# Mutating a nanobody against a Streptomyces barnase inhibitor

How can a binder cover a surface that is both acidic and oily? On this barnase inhibitor from an unclassified Streptomyces, aspartates and a glutamate lie among tryptophans. Burying the rings is generally favorable, but burying carboxylates without polar partners is costly.

Target: MTGATPEPGPHTATLHLDGVSDRAGFLDRCATDLGLPDWFGRNWDALADCLIDLSWWGEPTGYVLRVRGWAAFRKAAPEAAETAAAVLEDALAYWADSDTPLTVVYDPAD

Starting nanobody: QVQLQESGGGLVQPGGSLRLSCAASGTTVSKYLMGWYRQAPGKERELVASIIRTGRTYYAESVEGRFTISRDNVKNTLYLQMNSLKPEDTAMYYCRDFPHNSWGQGTQVTVSS

A model of the two together, with the target as the first chain:
Amino acid sequence: MTGATPEPGPHTATLHLDGVSDRAGFLDRCATDLGLPDWFGRNWDALADCLIDLSWWGEPTGYVLRVRGWAAFRKAAPEAAETAAAVLEDALAYWADSDTPLTVVYDPAD
Amino acid sequence: QVQLQESGGGLVQPGGSLRLSCAASGTTVSKYLMGWYRQAPGKERELVASIIRTGRTYYAESVEGRFTISRDNVKNTLYLQMNSLKPEDTAMYYCRDFPHNSWGQGTQVTVSS
């Protein structure tokens, strides 16, 4: 063996919520930052379907979703943030029993 | 290595039906997001239908109600049932395996009088 083959690792993506103040802005950032597929219709049900699929991220050993700017988003849009948190929690529960778990990490903005 | 082989295309009159098949190896069609795309001459390849890991399906507006995507886990095969075909459906049809971004060679569908 002349060189090491990189082992598959977790897939990491970052959702940037800087300046996001409503549902539409949140869903738009999900589409761009997570590379959501062509059929994503920018609604909560479609986001939930995407987050329990993740096939377009390949075959990693697991998933890491870093969320930046959550606290400011929650202050700006508390109802949207409550729904977003519920969707993320359901996705975490879906993947918890799998070989490829999902981890969500909330970082402060800045 | 993922291998995808489409079949079932052909010449059909308007209003007719065809069933396309995509036999897969090196992937499991029931495990991942899979899709059918089509490309007409001079146009970009466009999404026709997809089926996600849980079995929920999504369709392009132009085919909704006429096309049905499905899969057979035993045969490891993805299908597209195409009913009420129109001349506008004429294209080369491709299946896609999303985790590997793999495509088949395509099968031609021609709808004409």
């Amino acid at each position: 063996m002349t060189g090491a083959t990189p082992e598959p690792g977790p897939h990491t993506a970052t959702l940037h919520l800087d300046g996001v103040s409503d549902r539409a802005g949140f869903l738009d950032r999900c589409a761009t930052d997570l590379g959501l597929p062509d059929w994503f219709g920018r609604n909560w049900d479609a986001l939930a379907d995407c987050l329990i699929d993740l096939s377009w991220w390949g075959e990693p050993t697991g998933y890491v979703l870093r969320v930046r700017g959550w606290a400011a988003f929650r202050k700006a849009a508390p109802e949207a943030a409550e729904t977003a948190a519920a969707v993320l929690e359901d996705a975490l529960a879906y993947w918890a029993d799998s070989d490829t778990p999902l981890t969500v990490v909330y970082d402060p903005a800045d | 290595q993922v291998q995808l082989q489409e079949s079932g295309g052909g010449l059909v009159q308007p209003g007719g039906s065809l069933r396309l098949s995509c036999a897969a190896s090196g992937t499991t069609v029931s495990k991942y997001l899979m899709g059918w795309y089509r490309q007409a001459p001079g146009k970009e390849r466009e999404l026709v239908a997809s089926i996600i890991r849980t079995g929920r399906t999504y369709y392009a507006e132009s085919v909704e109600g006429r096309f049905t995507i499905s899969r057979d886990n035993v045969k490891n095969t993805l299908y597209l049932q195409m009913n009420s075909l129109k001349p506008e459906d004429t294209a080369m049809y491709y299946c896609r395996d999303f985790p590997h971004n793999s495509w088949g060679q395509g099968t031609q569908v021609t709808v004409s009088s």

All structures and outcomes here are computed, and none has been tested experimentally. Numbering is sequential along each chain, not by an antibody scheme. Mutations are always in the nanobody, and the parent is the best design so far.

## S50A

S50, in CDR2, only grazes target W39. What does removing its hydroxyl do?

Prediction: The mutation is expected to enhance affinity and is kept. A50 packs against target W39, whose ring probably prefers a nonpolar neighbor.

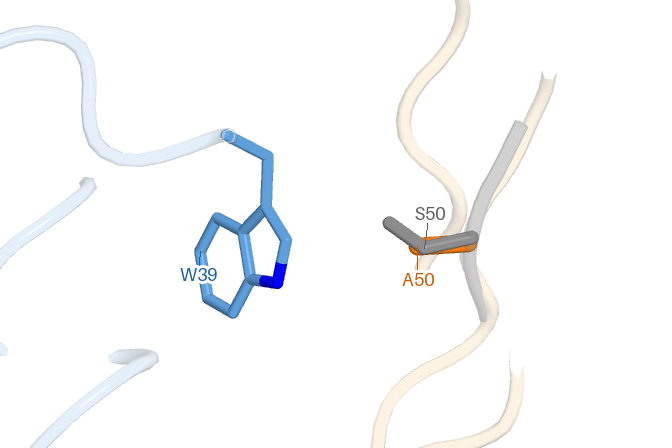
S50A beside target W39, with the old side chain gray, the new one orange and target residues blue. Dashes in these pictures mark polar contacts in a single prediction; the text counts only contacts that most of the models share.

## L33A + A50S

L33, in CDR1, lies against target P37 and W39, and its backbone hydrogen-bonds to target S55. A50 also meets that tryptophan. What if alanine and serine replace them?

Prediction: This design is inferior by the score and is dropped. S50 still contacts the ring, but A33 retains only the backbone bond, suggesting that lost packing matters.

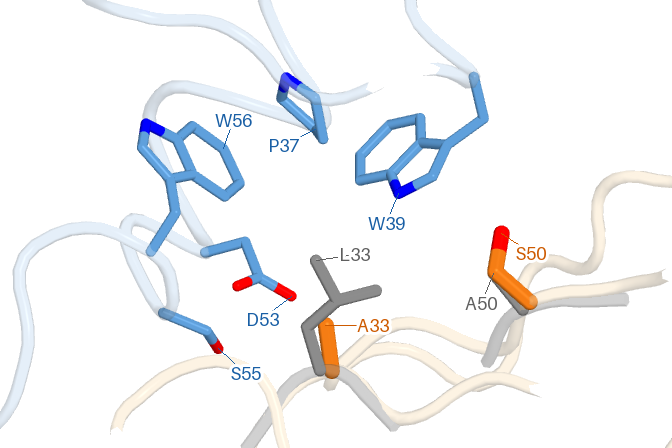
L33A + A50S near target P37, W39 and S55.

## I52L + F98Y

I52, in CDR2, contacts target W39 and D49, while F98, in CDR3, brushes target P37, S55 and W56. How do close chemical relatives fare?

Prediction: The pair is predicted to boost binding, and both carry forward. L52 additionally reaches target D53, while Y98 remains peripheral. Leucine may fit better, but neither mutation is isolated.

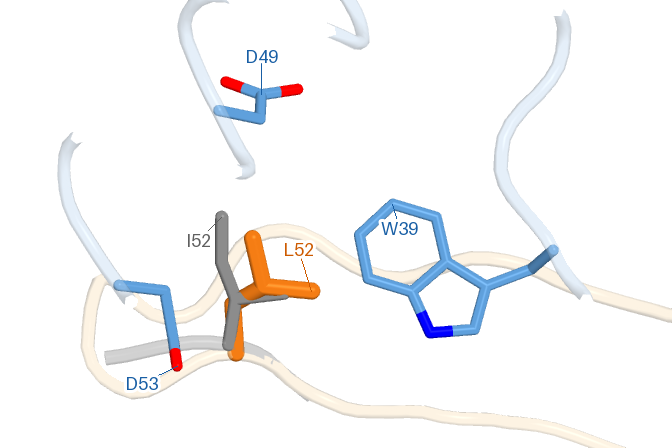
I52L with target W39, D49 and D53.

## L33W + Y98F

L33 now rests on target W39 and W56, which Y98 skims. What follows from enlarging the first and reverting the second?

Prediction: Affinity is expected to be greatly reduced, with no reliable bound structure. The starting design accommodated F98, so crowding by W33 is the likelier cause.

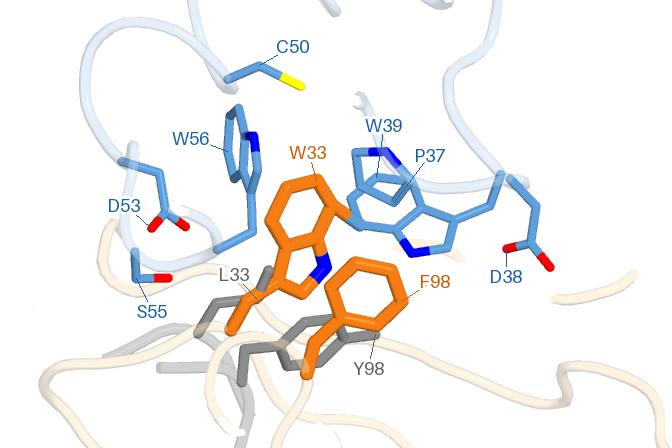
L33W + Y98F among target P37, W39 and W56.

## Y32L + R53Y

Y32 packs against target S55 and E59 and hydrogen-bonds to the latter. R53 forms hydrogen bonds with target D53 and S55 and a salt bridge with that aspartate. Can leucine and tyrosine substitute?

Prediction: The design is far inferior by the score and cannot be placed confidently. Losing polar partners for two carboxylates is a plausible explanation.

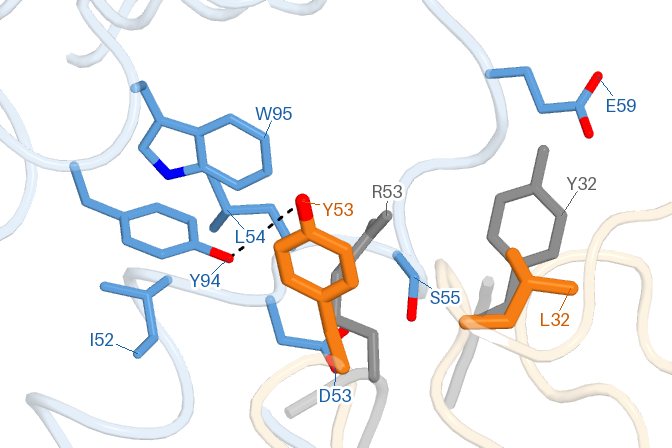
Y32L + R53Y near target D53, S55 and E59.

## L33V + H100K

L33 covers target W39 and W56, and H100 just reaches target E59. What do a shorter side chain and a positive charge bring?

Prediction: Together they are predicted to diminish binding sharply. K100 makes a salt bridge with target E59, but V33 leaves both tryptophans and settles on target S55. The bridge apparently cannot repay the lost packing.

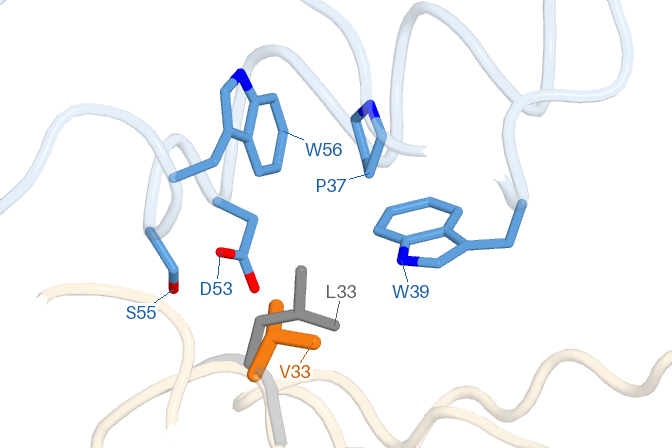
L33V with target W39, S55 and W56.

## L33V + Y98R

L33 contacts target W39 and W56, and Y98 lightly touches these and target D38. What if valine is paired with arginine?

Prediction: The mutations are expected to reduce affinity severely, and no credible complex emerges. Either could be responsible, despite the acid near position 98.

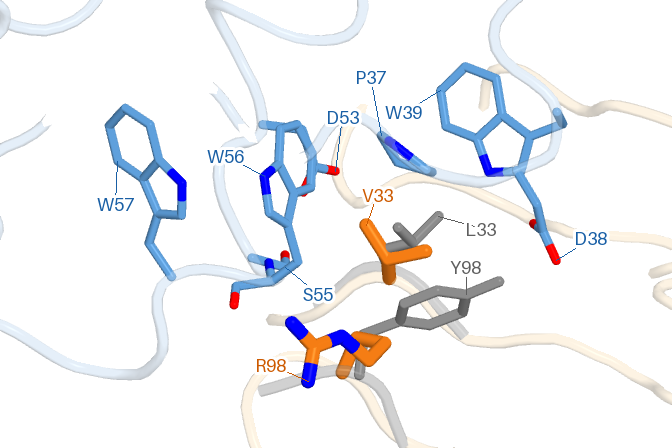
L33V + Y98R laid onto the parent's pose, near target D38, W39 and W56.

## L52R

L52 sits against target W39, D49 and D53. How does arginine fare between a ring and two acids?

Prediction: This mutation alone is predicted to diminish binding greatly, leaving the pose uncertain. The position probably needs compact, nonpolar bulk more than charge.

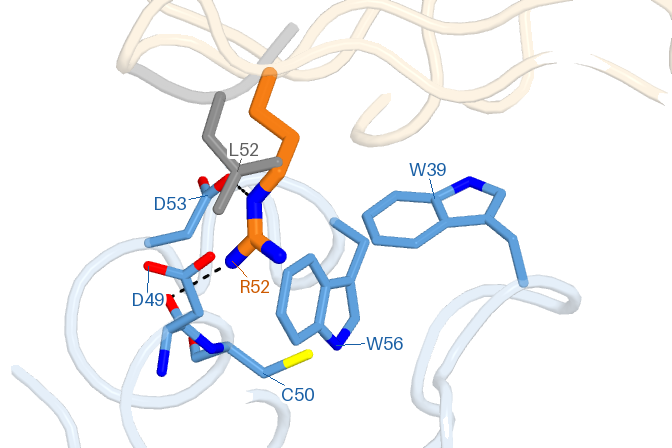
L52R among target W39, D49 and D53.

## R53I + P99Y

R53 bonds to target D53 and S55, while P99 lies against target S55 and G58. What happens with isoleucine and tyrosine?

Prediction: By the score the pair is far inferior, without a trustworthy pose. Isoleucine cannot supply arginine's charge or side-chain hydrogen bonds, though Y99 could also interfere.

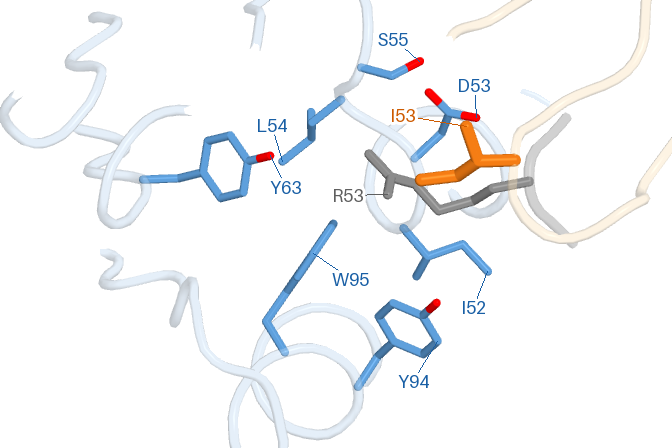
R53I near target D53, S55 and W95.

## Y32F + L33Q

Y32 hydrogen-bonds to target E59, and L33 packs against target W39 and W56. What if one becomes less polar and the other more so?

Prediction: Affinity is expected to stay about level, so the parent remains. F32 keeps its packing but loses the hydrogen bond. Q33 gives up target W56 but hydrogen-bonds to target W39 and D53, so gains and losses may cancel.

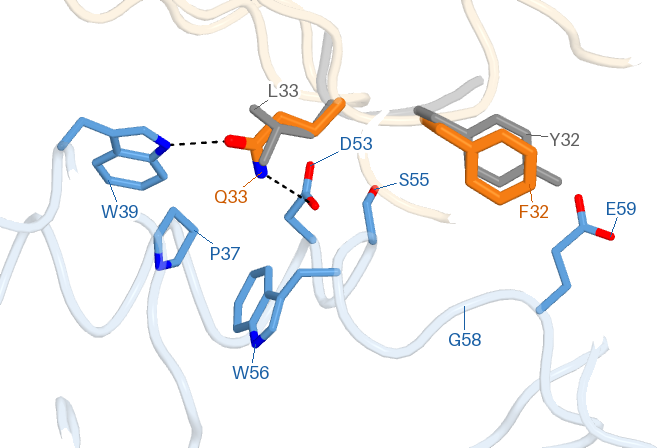
Y32F + L33Q with target W39, D53 and E59.

## Y58H + Y98V

Y58 leans on target W39 and hydrogen-bonds to target D49. Y98 skirts the same tryptophan. What comes of shrinking both?

Prediction: A steep drop in binding is predicted, with no dependable complex. Histidine may be too short to span ring and acid, but valine could share the blame.

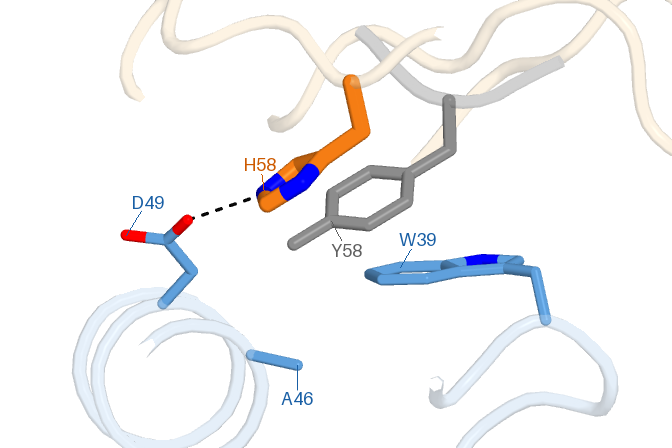
Y58H beside target W39, A46 and D49.

## Y98P

Y98 makes only glancing contact with target D38, W39, S55 and W56. What does proline do here?

Prediction: Proline is expected to reduce affinity drastically, and the pose becomes unreliable. Such light contacts hardly explain this; the backbone constraint may distort CDR3.

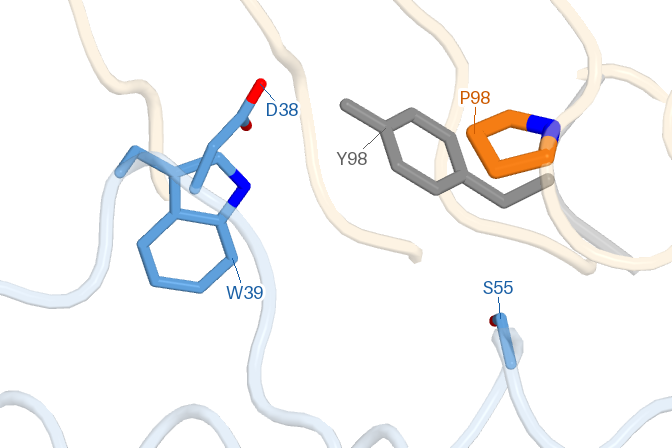
Y98P laid onto the parent's pose, near target D38, W39 and S55.

## L33M + P99A

L33 meets target W39 and W56, and P99 meets target S55 and G58. How do methionine and alanine compare?

Prediction: The design is superior by the score and becomes the parent. M33 packs against target P37, W39, D53 and W56, while A99 makes lighter contact than proline. Methionine's flexible reach probably helps, though alanine may contribute.

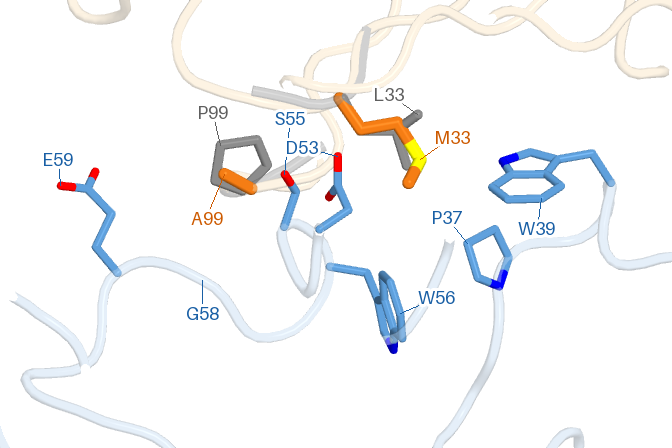
L33M + P99A with target P37, W39, W56 and G58.

## R56F + A99Q

R56 forms a salt bridge with target D49, and A99 grazes target S55 and G58. What do phenylalanine and glutamine change?

Prediction: They are predicted to diminish binding markedly. F56 touches target D49 but cannot balance its charge. Q99 presses on target G58 and E59, while Y32 loses its packing and H100 its hydrogen bond with that glutamate. Either disruption could matter.

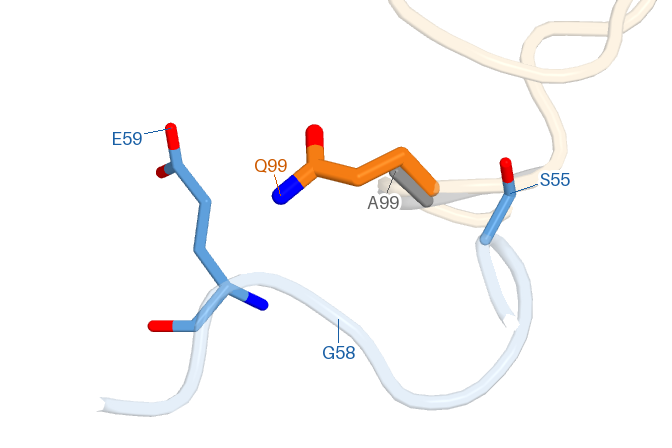
A99Q beside target S55, G58 and E59.

## A50V + Y98K

A50 packs against target W39, and Y98 borders target P37, D38 and W39. What results from valine and lysine?

Prediction: This combination is far inferior by the score, with no convincing placement. Valine may crowd the ring, or lysine may be a poor substitute for an aromatic.

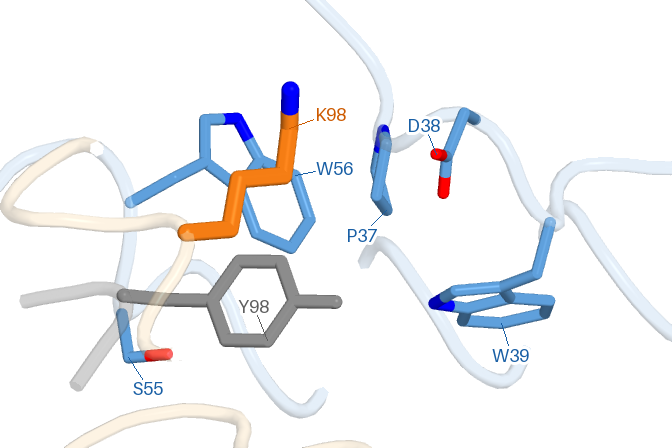
Y98K near target P37, D38 and W39.

## M33V

M33 spans target P37, W39, D53 and W56. What does valine do on its own?

Prediction: It is expected to reduce affinity. V33 packs only against target W39 and S55. Y98 moves closer to the target and R53 regains its salt bridge, but these gains seem not to offset the shorter reach.

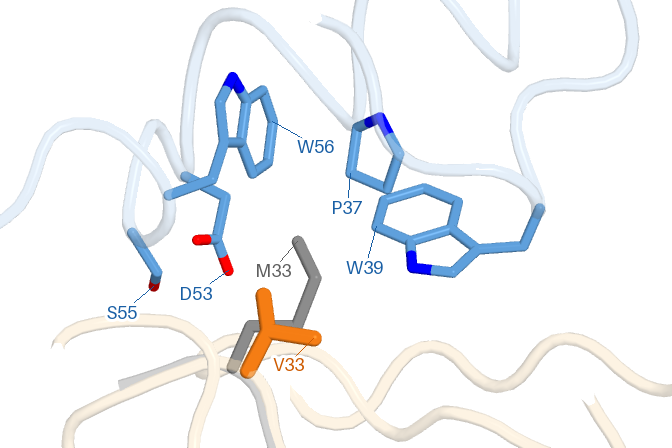
M33V among target P37, W39, S55 and W56.

## Y98H

Y98 lightly touches target P37, D38, W39, S55 and W56. How does a smaller, polar ring compare?

Prediction: Histidine is predicted to diminish binding. It brushes only target S55 and W56, suggesting that a larger ring is useful even at the periphery.

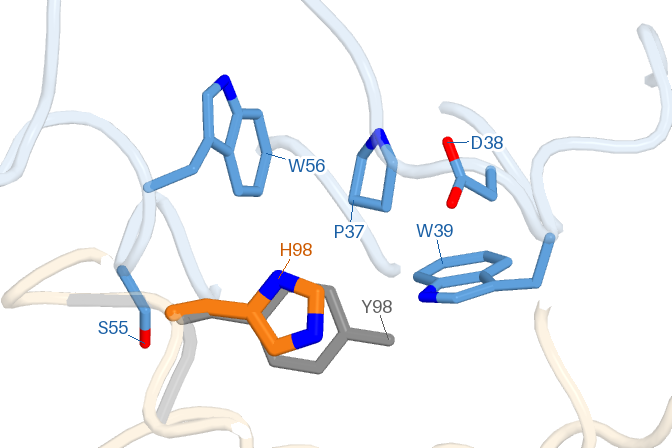
Y98H near target D38, W39, S55 and W56.

## What this target wants

The best design is L33M + S50A + I52L + F98Y + P99A. It is far superior to the start by the score, and its modelled interface is confident.

Final nanobody: QVQLQESGGGLVQPGGSLRLSCAASGTTVSKYMMGWYRQAPGKERELVAAILRTGRTYYAESVEGRFTISRDNVKNTLYLQMNSLKPEDTAMYYCRDYAHNSWGQGTQVTVSS

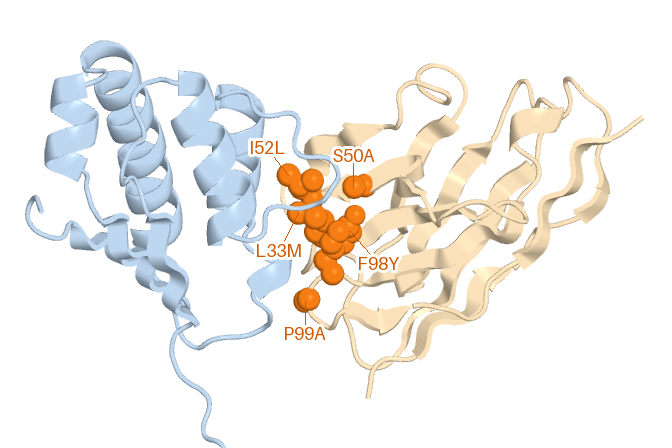
The final complex, with the target pale blue, the nanobody pale orange and mutated side chains as orange spheres.

The predictions favor close packing around target W39, supplied by nanobody positions 33, 47, 50, 52 and 58. Position 33 suits a long, flexible side chain, 50 a small nonpolar one, and 52 leucine. Tyrosine is favored at 98 and alanine at 99, though each arrived with another mutation.

Around this core, the favored design gives the acids polar partners: nanobody Y37 for target D38, R56 and Y58 for target D49, R53 for target D53, and Y32 and H100 for target E59.

The predictions argue against arginine at 52, valine at 33, and proline or histidine at 98. Paired mutations also caution against alanine or tryptophan at 33, large side chains at 99, and removing either R53 or R56. Although the site is acidic, no design that adds a positive charge is predicted to bind better.